# Side-chain swaps in a nanobody against amicyanin

Target, amicyanin from Pseudomonadota: MNITLIRQCARQLAIALAIKGLVGAMPSACAEEPAQQVAAVSAPVVSIDNFAFNKDTLTVPAGTKVTWTNHDDMLHTIVDETKSFKSDPLDSGDSFSHVFDKPGTYKYFCSLHPHMTGTIIVQ

Starting nanobody, numbered sequentially along the chain: EVQLVESGGGVVQPGRSLRLSCAASGFTFSSAWMHWVRQAPGKGLEWIGNIIYKGWTFYNPSLKSLVTISRDDSTNTLYLQMNSLRAEDTAIYYCARAGPSGSWPYGGFDSWGKGTLVTVSS

Computed backbone of the complex, before any changes:
């Protein structure tokens, strides 16, 4: 999986051999699985604001932890349509997190406000 | 034409239980998302919980251990069971129907009953 990135690092390292000052900066820029642009490590956040989820549809790789944060001064919930995940009511400033391990489409809603809906697509 | 009528309030002693009813008419009750809210003297509205289709229930975390919401779609009736009542549970209790998300400021409720008073007093 990381072989392509390693080969690119090797090529850049070969070029860097001509440059010198290799301390830290180049290895980090090369070594960090930029393919790890995987949302899981950045922990995507869906904001709940003005009775809406700020991302109607969010696509993430399998294994991603998604966090919802309630910015309204009203209670909201996060409920999967098939009830595979369900938050307690979230007060203002509260958060709920769920790790999506299996690929699929997960439609969810707020059980307190019928028209607040969202979708997580896991690939 | 939507009507929600609460009943079952009254004076009860601390530690007792009470079941409130809400008779609904003028809409398809079985598909509606129904809520209970209360207002203690001198305080704002406090959401108690709700019940949505298939009987899924959600409760205010501070009240979760004290209340149970149920519905009977054959009689269009919503219920609130309250246990181990305390003086601080004295309030007017309302049933409400969920509305569109634009129904500010009461949390998306578009229809309310007139309320039933519960007084918890020795």
């Amino acid at each position: 999986m990381n072989i392509t990135l390693i080969r690119q690092c090797a090529r850049q390292l070969a070029i860097a051999l001509a440059i010198k000052g290799l301390v830290g900066a180049m290895p980090s820029a090369c070594a960090e699985e930029p393919a790890q642009q995987v949302a899981a490590v950045s922990a995507p956040v869906v904001s709940i604001d003005n009775f809406a989820f700020n991302k109607d549809t969010l696509t993430v790789p399998a294994g991603t932890k998604v966090t919802w944060t309630n910015h309204d001064d009203m209670l909201h919930t996060i409920v999967d349509e098939t009830k595979s995940f369900k938050s307690d009511p979230l007060d203002s400033g509260d958060s709920f997190s769920h790790v999506f391990d299996k690929p699929g489409t997960y439609k969810y809603f707020c059980s307190l406000h019928p028209h607040m809906t969202g979708t997580i697509i896991v690939q | 034409e939507v009507q929600l009528v609460e009943s079952g309030g009254g004076v009860v002693q601390p530690g007792r239980s009470l079941r409130l009813s809400c008779a609904a008419s003028g809409f398809t009750f079985s598909s509606a998302w129904m809520h209970w809210v209360r207002q203690a003297p001198g305080k704002g509205l406090e959401w108690i919980g709700n019940i949505i289709y298939k009987g899924w229930t959600f409760y205010n975390p501070s009240l979760k251990s004290l209340v149970t919401i149920s519905r009977d779609d054959s009689t269009n009736t919503l219920y609130l069971q309250m246990n181990s009542l305390r003086a601080e549970d004295t309030a007017i209790y309302y049933c409400a129907r969920a509305g569109p998300s634009g129904s500010w400021p009461y949390g998306g409720f578009d229809s309310w009953g007139k309320g039933t008073l519960v007084t918890v007093s020795s």

All structures and effects on binding described here are computed estimates, plausible but not measured.

## Step 1: Phe58Ile

The short version for Phe58Ile: predicted binding is far worse. In the starting design, Phe58 of the binder's CDR2 loop rests against target Val79, Lys86 and Ser111. With isoleucine, the nanobody has no reliable placement, which suggests that a smaller, branched hydrophobe cannot replace the flat ring. The starting design remains the current lead.

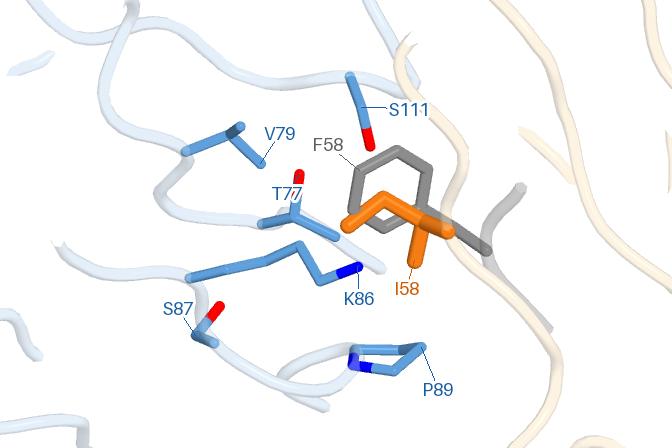
Phe58Ile, with the old side chain in gray, the new one in orange, and target residues including Val79, Lys86 and Ser111 in blue. Dashes in these pictures mark polar contacts in a single prediction; a bond that most other predictions lack is treated as absent in the text.

## Step 2: His35Ser

Set against the current lead, the His35Ser variant is predicted to bind far more weakly. Binder His35, in CDR1, only grazes target Leu112, yet serine leaves the binding mode uncertain. So slight a contact does not explain the loss; histidine may instead support the neighboring binder loops. The swap is dropped.

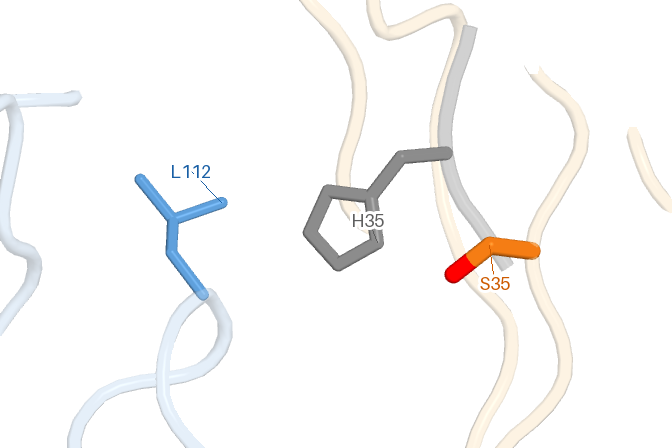
His35Ser beside target Leu112.

## Step 3: Trp33Ala, Gly99Tyr and Gly107Ala

With Trp33Ala, Gly99Tyr and Gly107Ala, affinity is expected to fall sharply. Binder Trp33, in CDR1, covers target Phe109, Ser111 and Pro114. In CDR3, Gly99 brushes target Pro114, and Gly107 skims target Phe51, Met74, Leu112 and His113. The variant has no dependable pose and is set aside. Losing the indole ring or crowding the glycine sites could each be responsible.

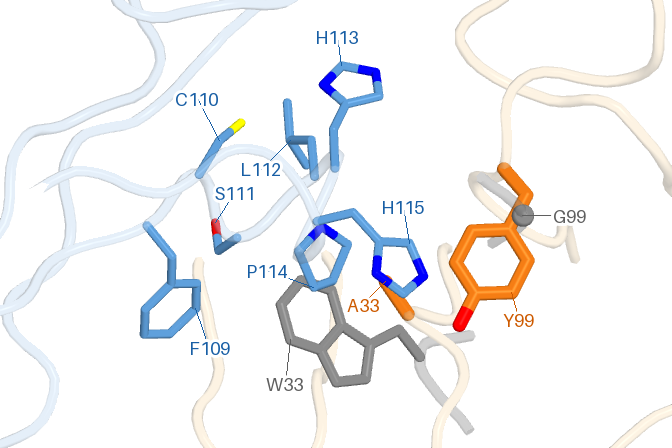
Trp33Ala and Gly99Tyr along the target stretch from Phe109 to His115.

## Step 4: Trp33Arg, Ala98Lys and Ser101Gln

Under Trp33Arg, Ala98Lys and Ser101Gln, the modelled interface becomes much weaker. Binder Trp33 and CDR3 Ala98 both lie against target Pro114, while binder Ser101 lightly meets target Phe51 and His115. Long, positively charged side chains plausibly suit this largely nonpolar patch poorly, but the variant's placement is too uncertain to tell. The current lead stands.

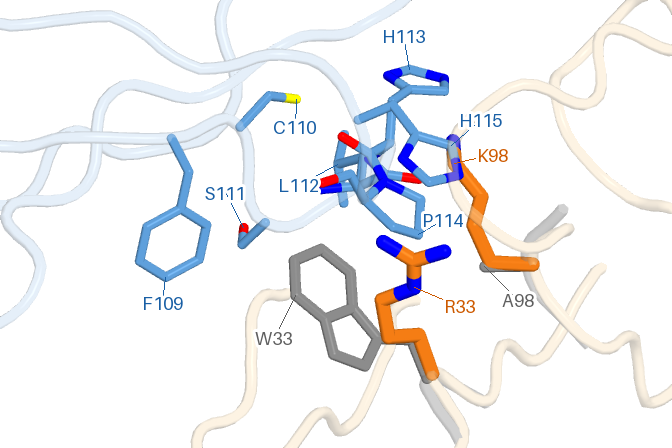
Trp33Arg and Ala98Lys laid onto the earlier design's pose, near target Phe109, Ser111 and Pro114.

## Step 5: Pro105Gly

Think of Pro105Gly as a predicted upgrade to binding. Binder Pro105, in CDR3, has only a glancing contact with target Met74, and glycine keeps no steady contact. The pose shifts, however: binder His35 gains a hydrogen bond to the backbone of target Leu112, binder Pro61 meets target Asp88, and binder Trp104 settles on target Pro114. Glycine's backbone freedom may let the loop seat better. This variant becomes the current lead.

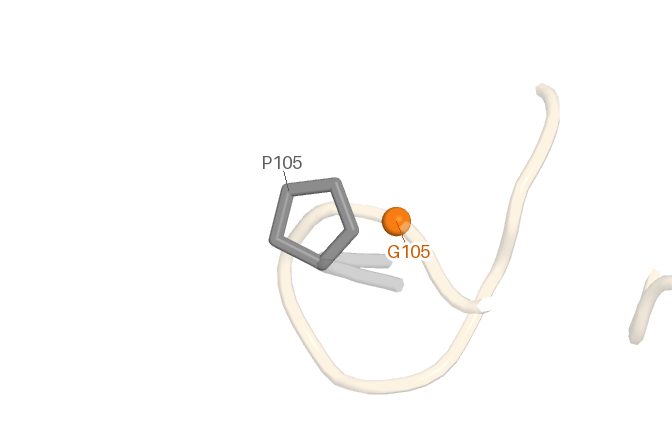
Pro105Gly, with no target residue close enough to be drawn.

## Step 6: Ile52Leu and Ala98Val

The short version for Ile52Leu with Ala98Val: better predicted binding. In CDR2, Leu52 fits against target Phe109 and Ser111, which isoleucine scarcely reaches, while binder Val98 retains the contact with target Pro114.

As the pose shifts, binder Ser103 hydrogen-bonds to the backbone of target Leu112, and binder Trp104 gains packing with target Met74 and a bond from its own backbone to target His113. Binder His35 loses its hydrogen bond, and binder Trp33 loses contact with target Leu112 and His113. Leucine's shape may fit better, but neither swap is tested alone. Both enter the current lead.

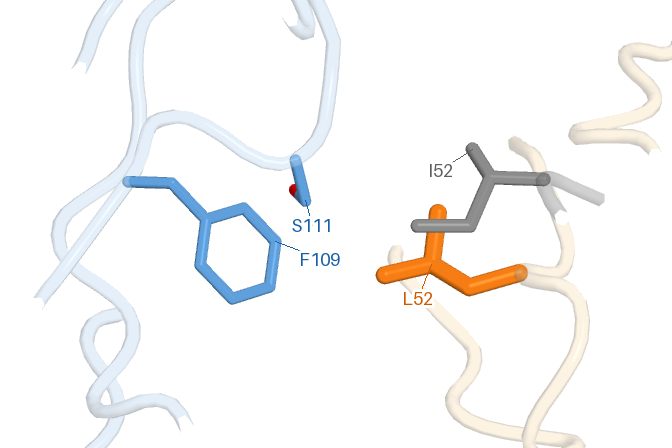
Ile52Leu beside target Phe109 and Ser111.

## Step 7: Lys54Arg, Trp56Tyr and Trp104Leu

Compared with the current lead, the variant carrying Lys54Arg, Trp56Tyr and Trp104Leu is computed to bind far more weakly. In CDR2, Lys54 has no steady partner, whereas Trp56 spans target Val79, Lys83 and Phe109. Binder Trp104 engages target Met74 and His113. Shrinking both tryptophans may remove needed surface, and no convincing complex emerges. None of the swaps is kept.

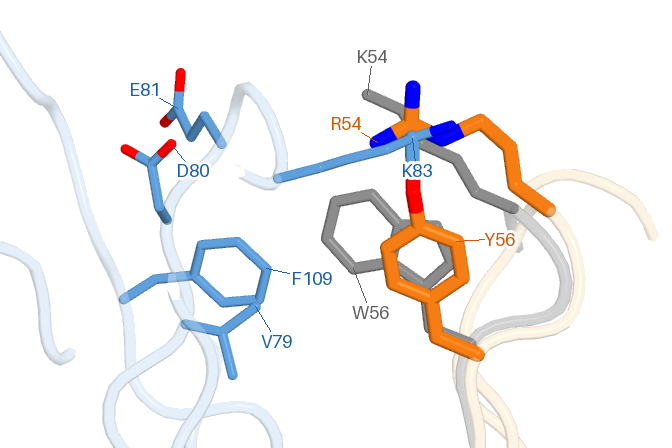
Trp56Tyr and Lys54Arg, with target residues including Val79, Lys83 and Phe109.

## Step 8: Tyr53Asp and Thr57Ala

With Tyr53Asp and Thr57Ala, affinity is expected to decrease steeply. Little changes at these CDR2 sites: position 53 has no steady target contact with either residue, and position 57 still grazes target Lys86. The losses appear in CDR3, where Ser103 gives up its bond to target Leu112 and Tyr106 leaves target Phe51 and His115. The effect therefore seems indirect. The current lead is unchanged.

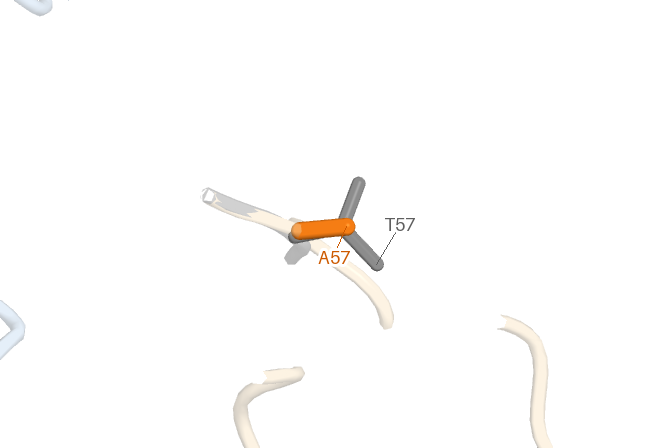
Thr57Ala, with no target residue near enough to appear.

## Step 9: Gly99Lys and Ser103Phe

Under Gly99Lys and Ser103Phe, the predicted interface weakens greatly. Phenylalanine has no hydroxyl to offer the backbone of target Leu112, the hydrogen-bond partner of binder Ser103. Lysine adds bulk and charge where binder Gly99 just reaches target Pro114. Either could account for the lack of a trustworthy pose, and both are dropped.

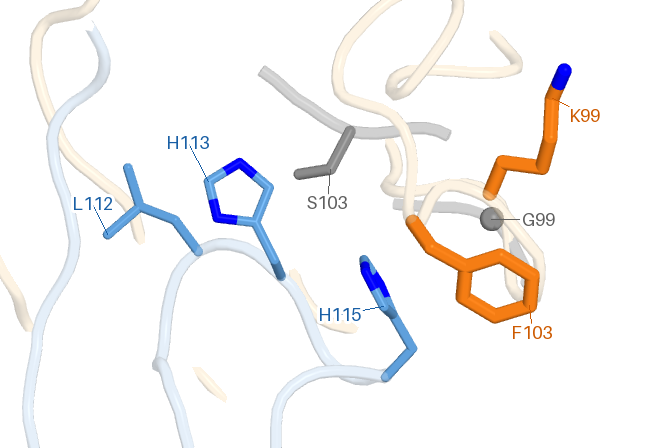
Ser103Phe and Gly99Lys laid onto the earlier design's pose, with target Leu112, His113 and His115.

## Step 10: Trp33Leu, Phe58Tyr and Trp104Ala

Think of Trp33Leu, Phe58Tyr and Trp104Ala as a large downgrade to modelled binding. The binder loses the indole rings that face target Phe109 and Pro114 on one side and target Met74 on the other. Its ring at 58, which lies against target Thr77, Val79, Lys86 and Ser111, acquires a hydroxyl. The variant cannot be placed reliably, and tyrosine's own effect is unknown. The current lead stays.

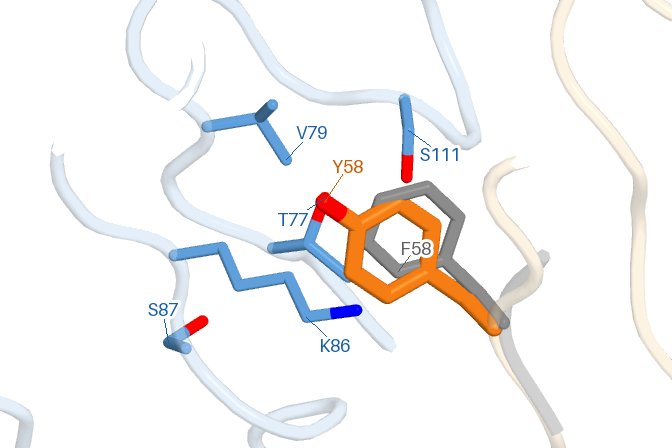
Phe58Tyr among target Thr77, Val79, Lys86, Ser87 and Ser111.

## Step 11: Trp33Asn

The short version for Trp33Asn: far worse predicted binding. This swap isolates binder position 33, replacing the broad ring over target Phe109, Ser111 and Pro114 with a small polar amide. No well-defined pose remains, and the swap is rejected. A need for tryptophan's wide nonpolar face would also fit the alanine, arginine and leucine variants.

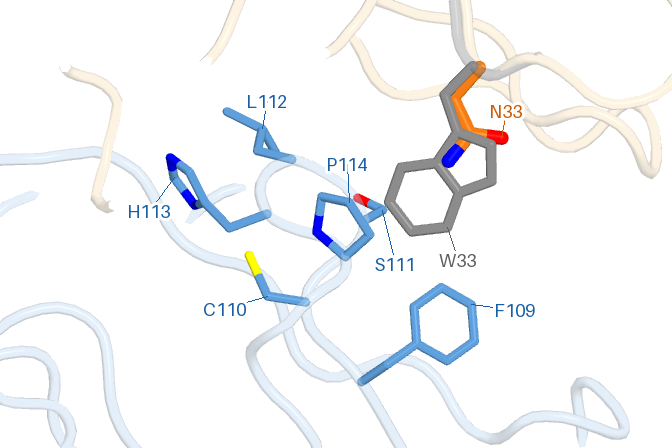
Trp33Asn laid onto the earlier design's pose, beside target Phe109 through Pro114.

## Step 12: Gly105Pro and Tyr106Arg

Against the current lead, the variant with Gly105Pro and Tyr106Arg is expected to bind much more weakly. Binder Gly105 skims target Phe51 and Met74, while binder Tyr106 lies against target Phe51 and His115. Proline reverses the favorable swap of step 5, and arginine removes an aromatic partner for the target's rings. Both may contribute to the unresolved pose, and neither is retained.

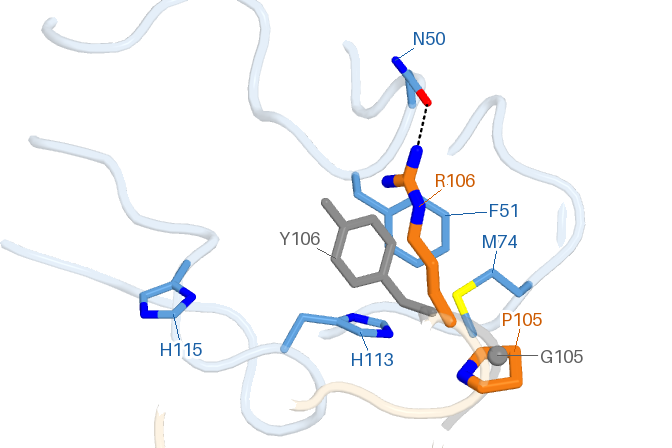
Tyr106Arg and Gly105Pro near target Phe51, Met74, His113 and His115.

## Step 13: Trp56Tyr and Tyr106Arg

Given Trp56Tyr and Tyr106Arg, computed affinity drops markedly. The first swap shrinks the binder ring facing target Val79, Lys83 and Phe109, and the second removes the one facing target Phe51 and His115. Weakened aromatic packing in both CDR2 and CDR3 may explain the uncertain placement, although the two effects cannot be separated. The current lead holds.

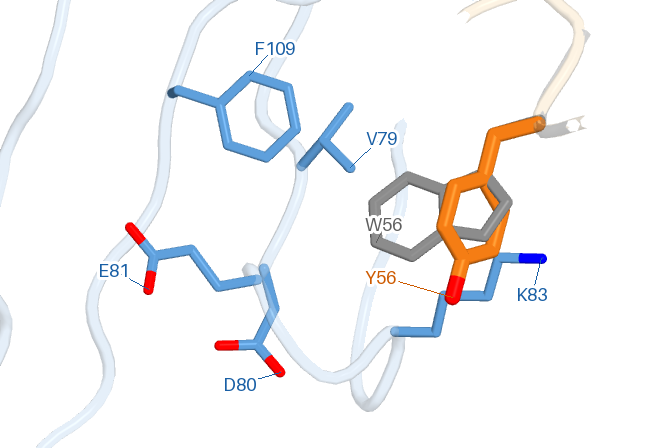
Trp56Tyr laid onto the earlier design's pose, with target residues including Val79, Lys83 and Phe109.

## Step 14: Tyr59Pro and Tyr106Arg

Under Tyr59Pro and Tyr106Arg, the interface is predicted to become far weaker. In CDR2, proline at 59 brushes target Pro89 as tyrosine does. Binder Arg106 keeps target Phe51 but loses target His115. The backbone of binder Pro100 gains a hydrogen bond to that histidine, yet binder Trp56 parts from target Phe109 and binder Ser103 loses its bond to target Leu112. Proline may also strain the backbone. Both swaps are dropped.

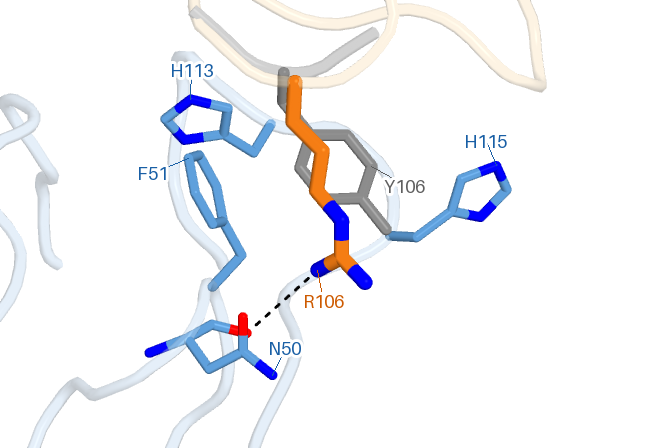
Tyr106Arg beside target Asn50, Phe51, His113 and His115.

## Step 15: Trp56Tyr, Trp104Phe and Gly105Arg

Think of Trp56Tyr, Trp104Phe and Gly105Arg as a major predicted downgrade. Smaller rings replace binder Trp56, on target Val79, Lys83 and Phe109, and binder Trp104, on target Met74. Arginine also takes the place of the flexible glycine near target Phe51. Reduced coverage or a crowded CDR3 could explain why no credible pose results. The current lead is retained.

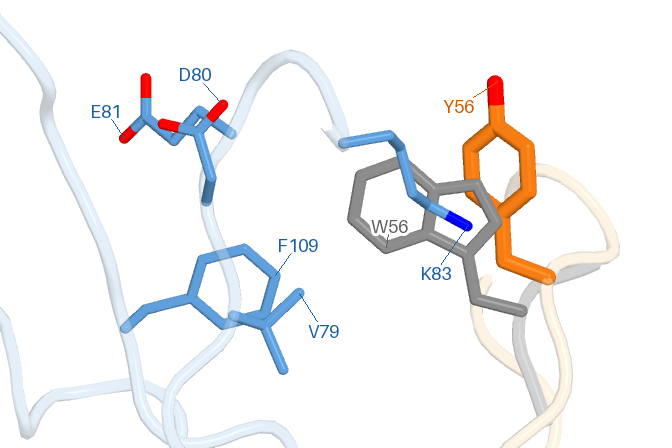
Trp56Tyr with target Val79, Asp80, Glu81, Lys83 and Phe109.

## Step 16: Tyr53Asp, Thr57Ala and Val98Ala

The short version for Tyr53Asp, Thr57Ala and Val98Ala: far better predicted binding. None of the new residues contacts the target steadily. Binder position 57 loses its faint touch on target Lys86, and binder position 98 its packing with target Pro114, so the contacts do not explain the gain.

This variant differs from that of step 8 only at position 98, so alanine is strongly favored over valine when the binder carries Asp53 and Ala57. The smaller residue may give the loops room to settle in that setting. All three swaps enter the current lead.

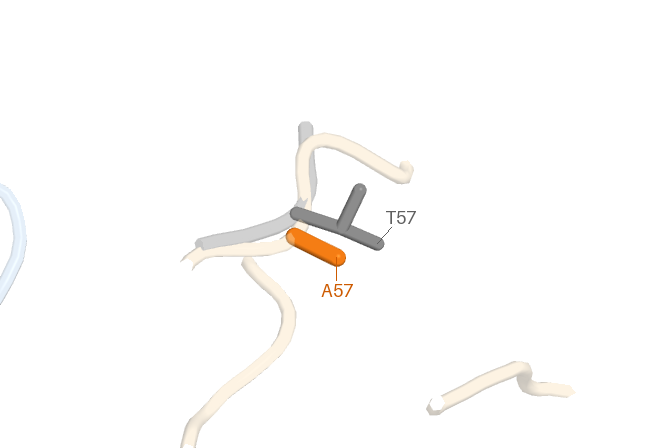
Thr57Ala, with no target residue within drawing range.

## Step 17: Asn50Leu

Relative to the current lead, the Asn50Leu variant is modelled to bind far more weakly. Binder Asn50, in CDR2, hydrogen-bonds to the backbone of target Ser111. Leucine is similar in size, but its side chain cannot make that bond, and the pose becomes unreliable. A polar partner seems to be needed amid the surrounding hydrophobic residues. Asparagine stays.

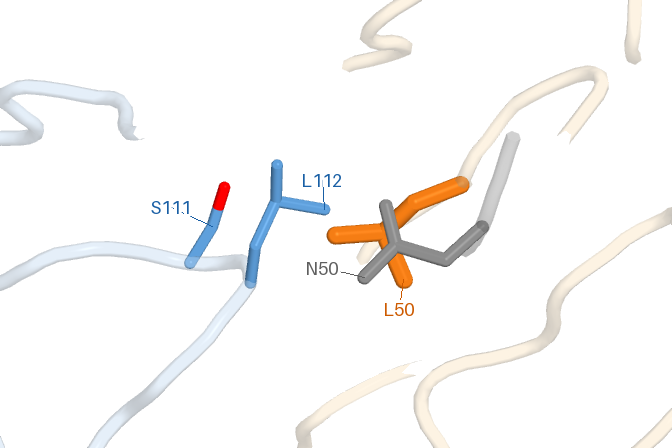
Asn50Leu beside target Ser111 and Leu112.

## Step 18: Phe58Glu, Tyr59Asp and Trp104Pro

With Phe58Glu, Tyr59Asp and Trp104Pro, affinity is expected to decline severely. Acidic groups replace binder Phe58, which covers target Thr77, Val79, Lys86, Pro89 and Ser111, and binder Tyr59, at the edge of target Pro89. Proline at 104 removes the ring on target Met74 and may disturb the backbone bond to target His113. The variant has no clear binding mode and is not carried forward.

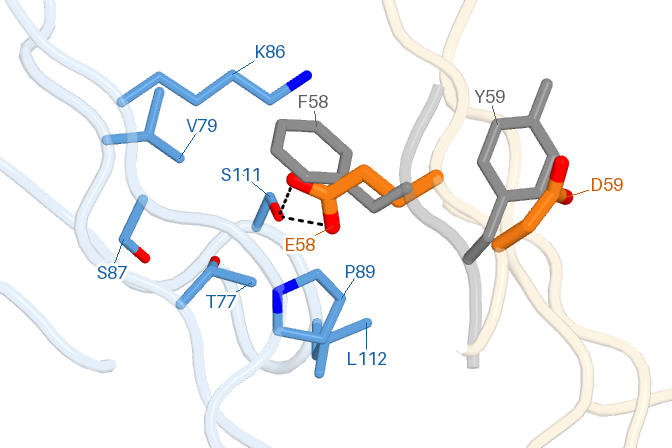
Phe58Glu and Tyr59Asp, with target residues including Val79, Lys86, Pro89 and Ser111.

## The design with Ile52Leu, Tyr53Asp, Thr57Ala and Pro105Gly

The best design overall comes from step 16 and is predicted to bind far better than the start. Position 98 has returned to its original alanine.

Final sequence: EVQLVESGGGVVQPGRSLRLSCAASGFTFSSAWMHWVRQAPGKGLEWIGNILDKGWAFYNPSLKSLVTISRDDSTNTLYLQMNSLRAEDTAIYYCARAGPSGSWGYGGFDSWGKGTLVTVSS

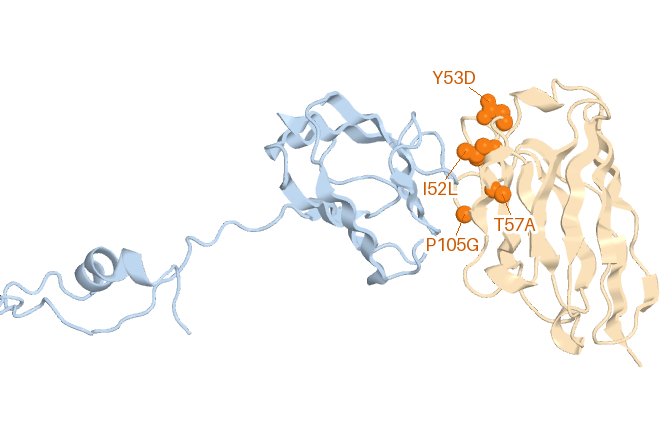
The whole final complex, with the target in pale blue, the binder in pale orange and side chains that differ from the start as orange spheres.

## What amicyanin wants from a binder

The predictions favor broad aromatic and hydrophobic coverage. Binder Trp33 and Leu52 cover target Phe109 and Ser111, while binder Trp56 and Phe58 share target Val79. In CDR3, Trp104 meets target Met74, and Tyr106 meets target Phe51 and His115. Single swaps support Trp33 and Phe58; the evidence for the others comes from combined swaps.

The favored polar contacts run from binder Asn50 and Ser103 to the target backbone at Ser111 and Leu112, respectively. In the framework, Trp47 and Pro61 lie on target Leu75 and Pro89, and Lys64 forms a salt bridge with target Asp88, although no step tests these positions.

The predictions also favor binder residues with little direct contact: histidine at 35, glycine at 105 and, alongside Asp53 and Ala57, alanine at 98. They disfavor variants that shrink the interface rings, replace them with charged groups, or put nonpolar side chains where the target backbone offers a hydrogen bond.